Designing a nanobody against a Pseudomonadaceae dioxygenase

An arginine juts from a beta strand of this dioxygenase, offering a binder both a positive charge and a long stem to lean against. All structures and binding effects described here come from computer prediction, with none measured in a laboratory.

Target sequence: MADFESICGYHAHVYFMTSEQEQTAQWIRSQIAERYPDVRIGRWHERPVGPHSQPMYQLAFSVADMPSVLPWLMCNQRGLSILIHPETRDAYREHAEYAAWLGTPLPLNLGALPRTTS

Starting nanobody: EVQLVESGGGLVQPGGSLRLSCAASGFTFSRYVMAWFRQAPGKEREFVAESASPDDTLYGASVVGRFTMSRDDSKNTVYLQMNSLRAEDTAVYYCAARLKSSIFNKYEYWGQGTLVTVSS

Predicted starting complex, target first:
């Protein structure tokens, strides 16, 4: 059984491709910034980076904010794909094994991720 | 001995720009997440930005889109480019460091701070 106590936070990755999806993704980003001021907001990536196969941005939020941020994203994803995973010390497992998807799951380039030795 | 030394603070008009630097020594820079925090008089310290690597940067909601943090591991230095400054950005700005391998987001090293005043 995995130990919850090693989770130090969560990431959400909001993906977009079309112009309409960009508008929705920007709306989500501004709403999160206004409603949840302790959420940390990553750069807007207009081209794929790391394991991500599409443009996206990252949101980072605490364990304490999870019960507020996640339901809001669930209710307001508006057809976008959103990857949610815990923050641990093992980036590969976070994206490969601990991933949850809102909307349509997207392929990830897991080979771009380091594996943390145990 | 670990040292974090901020510089670049000063007086600037609303709408202006300013660039802060933080020089780090006494630890293996590539093992650390570097960050900027700020504290205005009478307020709690506020997260501004953090960078685990040159391509991995997160921002506080109040500064995203206006501030850009960068990191130069070859010089053990981080920067904060502050654009479109507002009166509410007035604060003492602190550089901080925490281990990447820590599962807690607690910063263990702090600089002495540099004052930024945004006033006409």

Numbering runs sequentially along each chain rather than by an antibody scheme. The arginine is the target's Arg40. At the start, the binder's Glu50 forms a salt bridge with it, while Phe47 and Leu58 rest against it. The binder's Tyr59 shares a backbone hydrogen bond with target Ile41, and Ile103, in the third binding loop (CDR3), lies against target Arg89. Each round changes the binder and compares it with the parent sequence, the best design so far.

Round 1. What happens with S101G and I103F, both in CDR3? Result: predicted affinity rises, and both changes are kept. The two positions leave target Arg89, with Gly101 now grazing Cys8 and Phe103 brushing Glu5, Ile7 and Cys8. The binder's Glu50 and Phe104 gain packing against Arg40. Glycine's flexibility may help the loop settle, though neither change is tested alone.

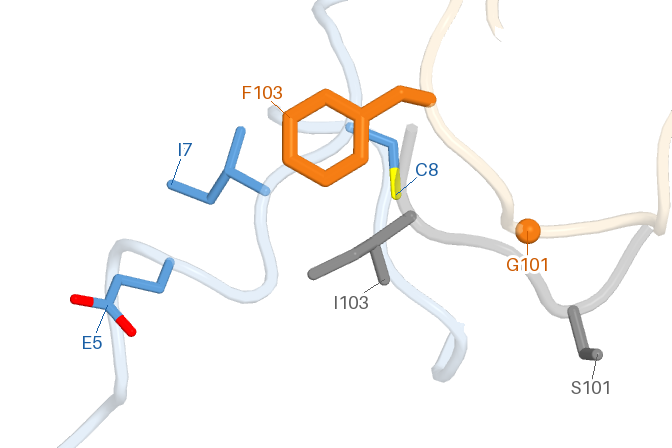
I103F and S101G near target Glu5, Ile7 and Cys8, with the old binder overlaid on the new pose (old side chains gray, new orange, target blue). In every panel, a dashed line is a polar contact in that particular model; some don't hold up in repeat predictions, and the text doesn't count them.

Round 2. How do E50P in CDR2 and S102T and F103L in CDR3 fare? Result: the variant scores far below the parent sequence. The prediction cannot place it reliably, so its contacts are unknown. Proline lacks the charge that pairs Glu50 with target Arg40, making E50P a plausible cause.

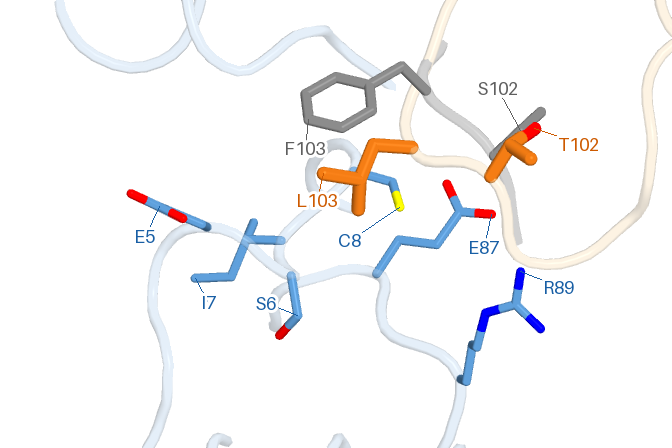
F103L and S102T overlaid on the earlier pose, near target Ile7, Cys8 and Arg89.

Round 3. What about Y59I in CDR2, with K100I and F103Y in CDR3? Result: predicted affinity falls. Ile59 keeps the backbone bond to target Ile41, position 100 stays off the target, and Tyr103 sits more firmly against Cys8. These contacts do not explain the drop.

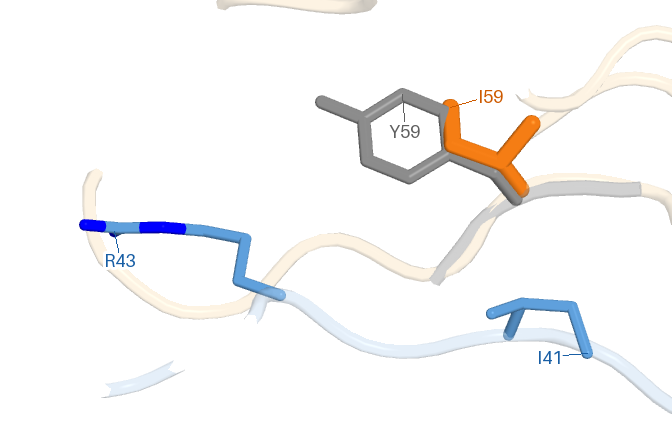
Y59I beside target Ile41 and Arg43.

Round 4. Where do Y59H, G101S and N105H lead? Result: the trio is predicted to diminish binding. The pose shifts, and His105 trades a light touch on target Arg40 for a hydrogen bond to Glu87. His59 still bonds to Ile41, but Ser101 leaves Cys8, and the binder's Glu50 and Phe104 lose packing on Arg40. That looser hold may outweigh the new contacts.

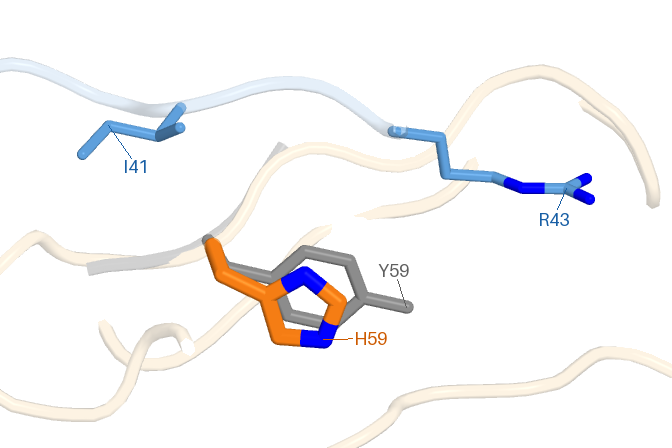
Y59H beside target Ile41 and Arg43.

Round 5. What comes of moving a proline, with P54V in CDR2 and L99P in CDR3? Result: predicted affinity is essentially level, and the parent sequence stays. Position 54 skims target Arg43 either way, and position 99 makes no lasting contact. Such peripheral positions seem to tolerate these swaps.

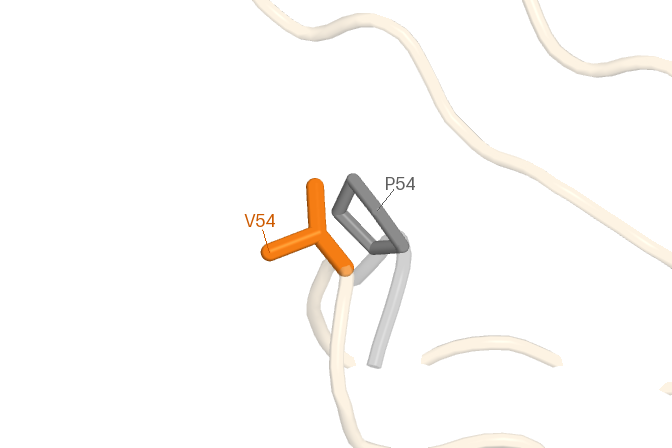
Close-up of P54V, with no target residue near enough to draw.

Round 6. How does CDR3 respond to F103L, F104L and N105Y? Result: the design scores below the parent sequence. Phe104 had made a backbone hydrogen bond to target Arg40 and nestled against Arg40, Ala60, Phe61 and Ser62. In this variant, Leu104 holds none of them. Leu103 finds Ser6 and Arg89, and Tyr105 finds Cys8 and Glu87, apparently without making up the loss.

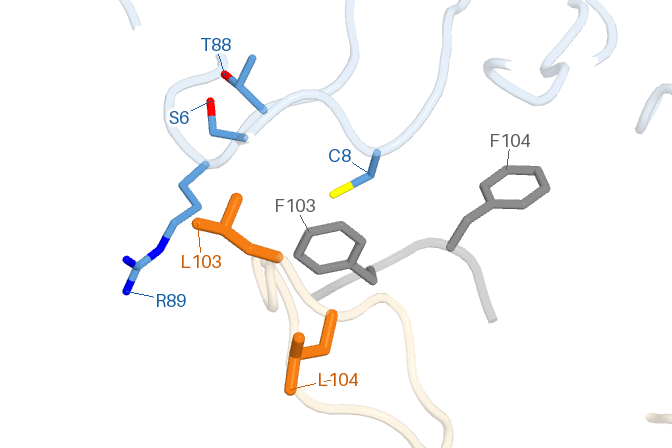
F104L and F103L near target Ser6, Cys8, Thr88 and Arg89, with the old binder overlaid on the new pose.

Round 7. What is the effect of Y59F, G101L and F104Y? Result: predicted affinity drops. Phe59 retains the bond to target Ile41, and Leu101 grazes Arg89 instead of Cys8. Tyr104 loses the whole Phe104 site, perhaps because its hydroxyl fits poorly or because leucine at 101 reshapes the loop.

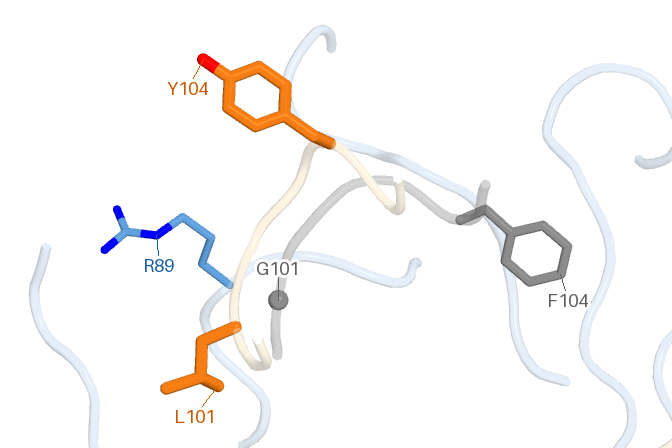
F104Y and G101L near target Arg89, with the old binder overlaid on the new pose.

Round 8. And K100Q, G101V and F103Y, all in CDR3? Result: these changes are predicted to diminish binding. Position 100 remains out of contact, and Val101 gains a backbone hydrogen bond to target Arg89. However, Tyr103 drifts off the target and the binder's Phe104 loses Phe61, suggesting a loop pulled from its seat.

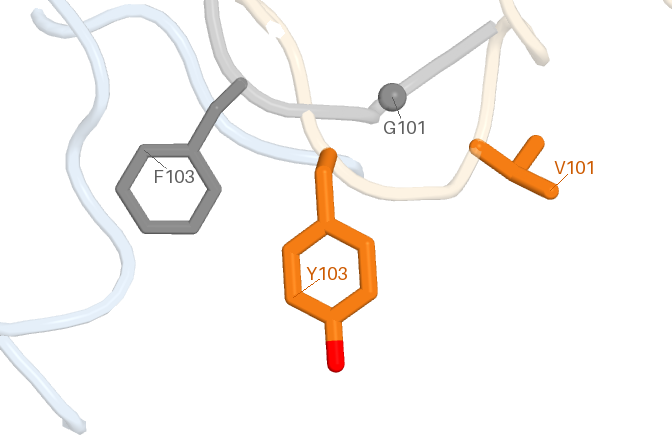
F103Y and G101V, with the old binder overlaid on the new pose and no target residue near enough to draw.

Round 9. What do R31N and V33R in CDR1 do alongside K100R? Result: they are predicted to boost binding, and all three carry forward. None of these positions had steady contact before. Asn31 still has none, but Arg33 now lies against target Glu87, and Arg100 brushes Glu87 and Arg89. The binder's Arg98 gains a salt bridge to Glu87, Gly101 a backbone hydrogen bond to it, and Tyr107 a hydrogen bond to Arg40, although Glu50 loses some packing. Positive charge gathered around the acidic Glu87 probably helps.

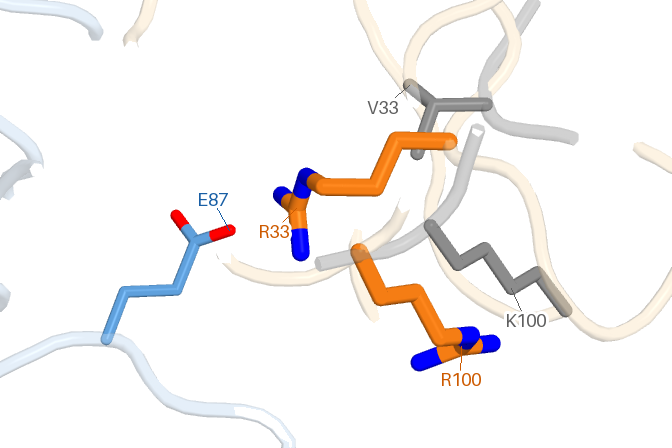
K100R and V33R near target Glu87.

Round 10. How does the pair E50Y and R98Q perform? Result: predicted affinity falls sharply. Tyr50 only skims target Arg40 and Glu87, and Gln98 makes no steady contact. The salt bridges to both target residues vanish, as do the hydrogen bonds from the binder's Gly101 and Tyr107. Neutral side chains seem poor substitutes for this charged pair.

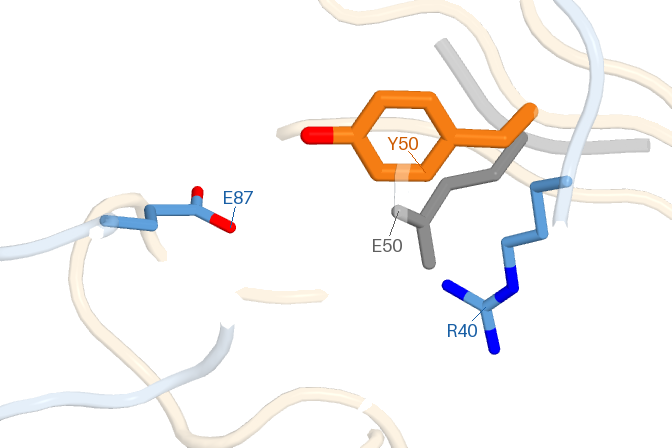
E50Y beside target Arg40 and Glu87.

Round 11. What follows from L58F and Y59T in CDR2? Result: the variant scores below the parent sequence. Phe58 keeps leucine's contacts with target Arg40, Gln58 and Ala60 and adds Ile41, Gly42 and Leu59, while Thr59 preserves the backbone bond. CDR2 also gains bonds to Arg43 and His45, but the binder's Gly101 loses Glu87. Broader contact need not mean a better fit.

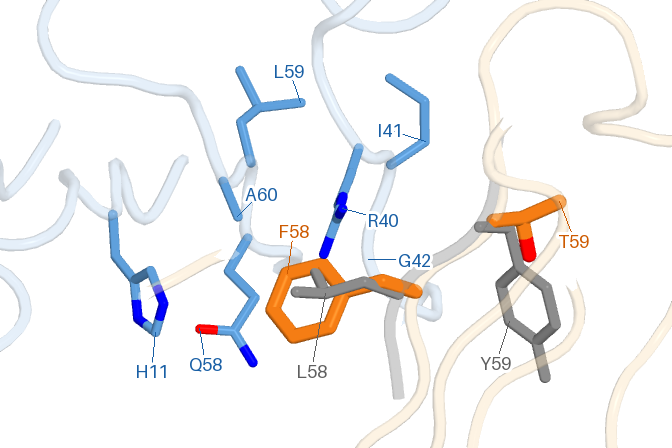
L58F and Y59T near target Arg40, Ile41, Gln58 and Ala60.

Round 12. What do E50V, F103L and Y107W bring? Result: the design scores far below the parent sequence. No dependable binding arrangement emerges. The changes affect residues that held target Arg40 and Cys8, and, as in rounds 2 and 10, a steep decline accompanies removal of the binder's Glu50.

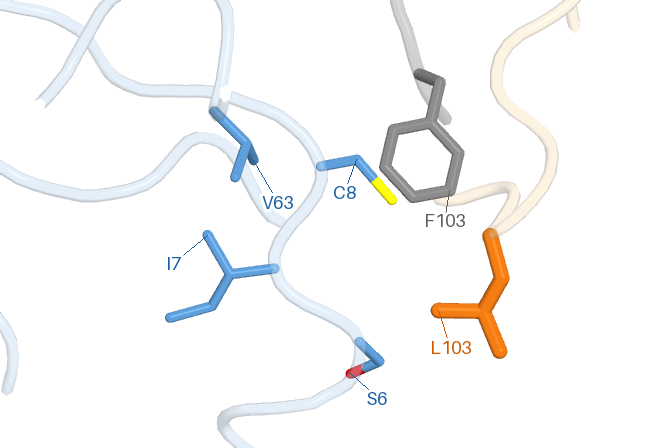
F103L overlaid on the earlier pose, near target Ser6, Ile7, Cys8 and Val63.

Round 13. How about D55E in CDR2, with F103M and F104V? Result: predicted affinity falls. Glu55 swaps light contact with target Arg43 and His45 for Val49, and Met103 still covers Cys8. Val104 merely grazes Cys8 and Arg40, losing the backbone bond and the patch around Phe61. Valine may be too short for this site.

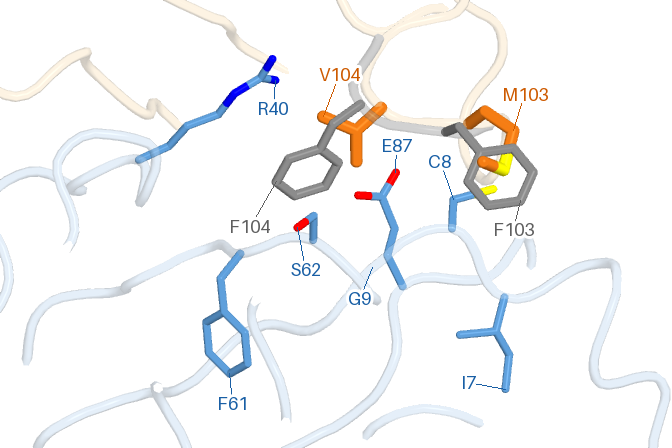
F104V and F103M near target Cys8, Arg40, Phe61 and Ser62.

Round 14. What results from D55L, D56Q and G101I? Result: they are predicted to diminish binding greatly. Leu55 makes a backbone hydrogen bond to target His45, but Gln56 loses the aspartate's bond to Gln58. Ile101 gives up the backbone bond to Glu87 and leans on Arg89. A branched side chain may prevent the turn that glycine allows.

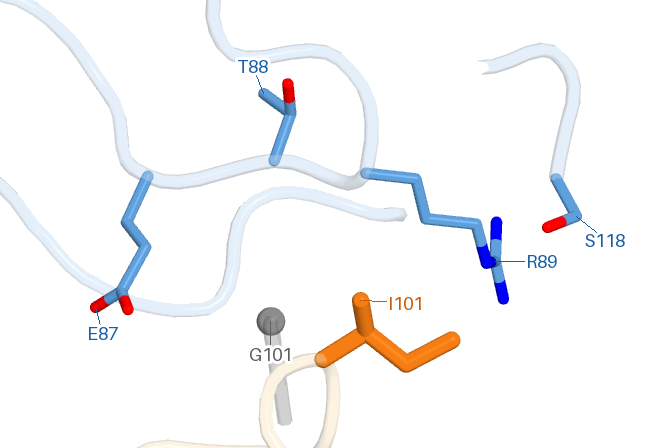
G101I near target Glu87, Thr88 and Arg89.

Round 15. How do L58D, F103P and F104P compare? Result: predicted affinity plunges. Asp58 still touches target Arg40 and bonds to Gln58, but loses Ala60. Pro103 loosens its contact with Cys8, Pro104 abandons the Arg40 site for Cys8, and the binder's Gly101 loses Glu87. Prolines are rigid and lack a backbone NH, so consecutive ones probably distort CDR3.

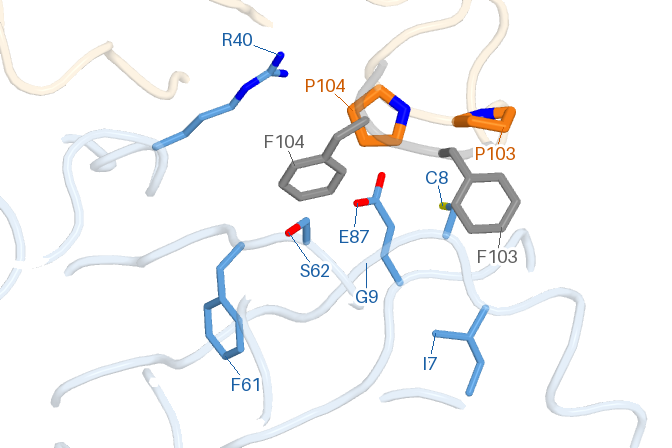
F104P and F103P near target Cys8, Arg40, Phe61 and Glu87.

Round 16. What happens with T57L in CDR2 and F104L and Y107I in CDR3? Result: the variant scores above the parent sequence and replaces it. Where Thr57 only brushed the target, Leu57 lies along Arg43 and bonds to it backbone to backbone. Unlike in round 6, Leu104 keeps the bond to Arg40 and contact with Phe61, so its fit appears to depend on its neighbors. Ile107 gives up tyrosine's bond to Arg40, while the binder's Glu50 regains packing there and Asp55 bonds to His45. The closer CDR2 pairing may explain the gain.

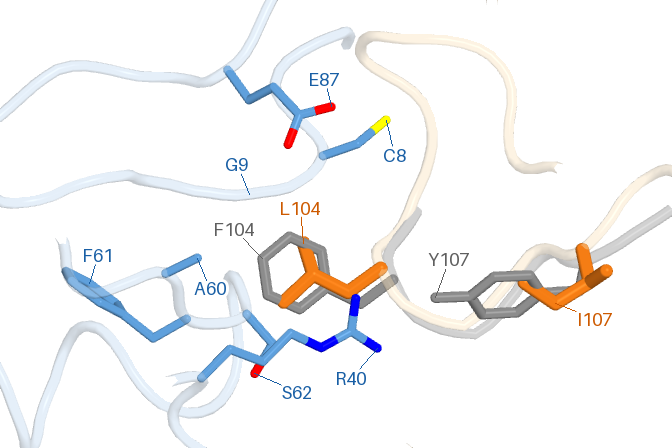
F104L and Y107I near target Arg40, Phe61 and Glu87.

Round 17. What of L58H and G101W? Result: predicted affinity falls steeply. The variant cannot be positioned with any certainty. Histidine puts a polar ring where leucine met target Arg40, Gln58 and Ala60, and tryptophan could crowd the loop beside Glu87. Either might be responsible.

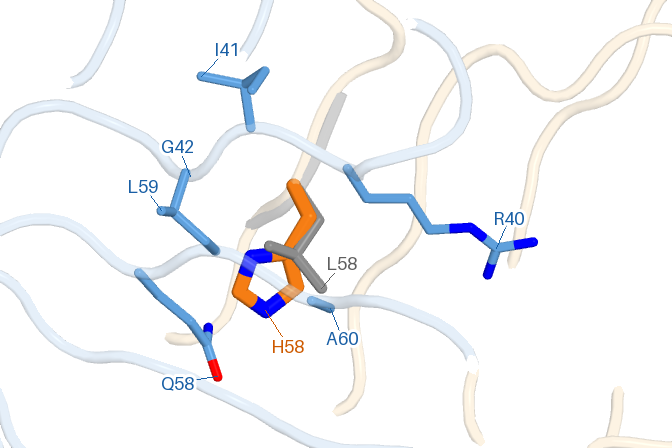
L58H overlaid on the earlier pose, near target Arg40, Gln58 and Ala60.

The best design comes from round 16. It scores far above the start, has a confidently predicted interface, and carries R31N, V33R, T57L, K100R, S101G, I103F, F104L and Y107I.

Final nanobody: EVQLVESGGGLVQPGGSLRLSCAASGFTFSNYRMAWFRQAPGKEREFVAESASPDDLLYGASVVGRFTMSRDDSKNTVYLQMNSLRAEDTAVYYCAARLRGSFLNKIEYWGQGTLVTVSS

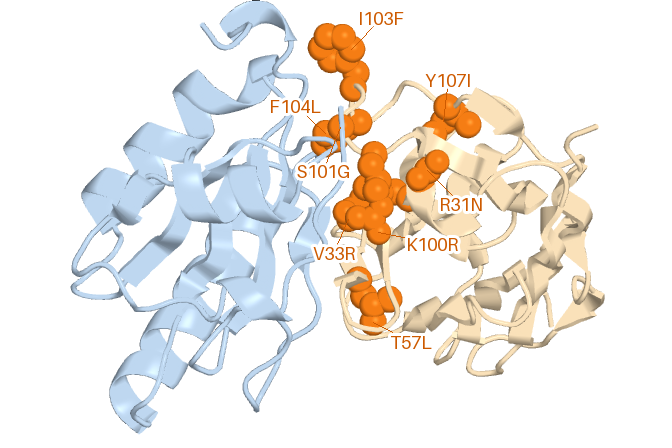
The final complex, with the target pale blue, the binder pale orange and changed side chains as orange spheres.

For this target, the predictions favor complementary charges: binder Glu50 facing target Arg40, and binder Arg98, supported by Arg33 and Arg100, facing Glu87. They favor CDR2 pairing through its backbone with target Ile41 and Arg43, with leucines at binder positions 57 and 58 and Asp56 bonding to target Gln58. Tyr59 bonds through its backbone, yet every variant replacing it scores lower. In CDR3, they favor glycine at 101, phenylalanine at 103 against target Cys8, and leucine or phenylalanine at 104 against Arg40 and Phe61.

Since changes came in groups, single positions are judged by inference. The patterns argue against neutralizing Glu50, enlarging Gly101, making position 58 polar, placing prolines at 103 and 104, or gaining peripheral contacts at the cost of the hold on Arg40 and Glu87.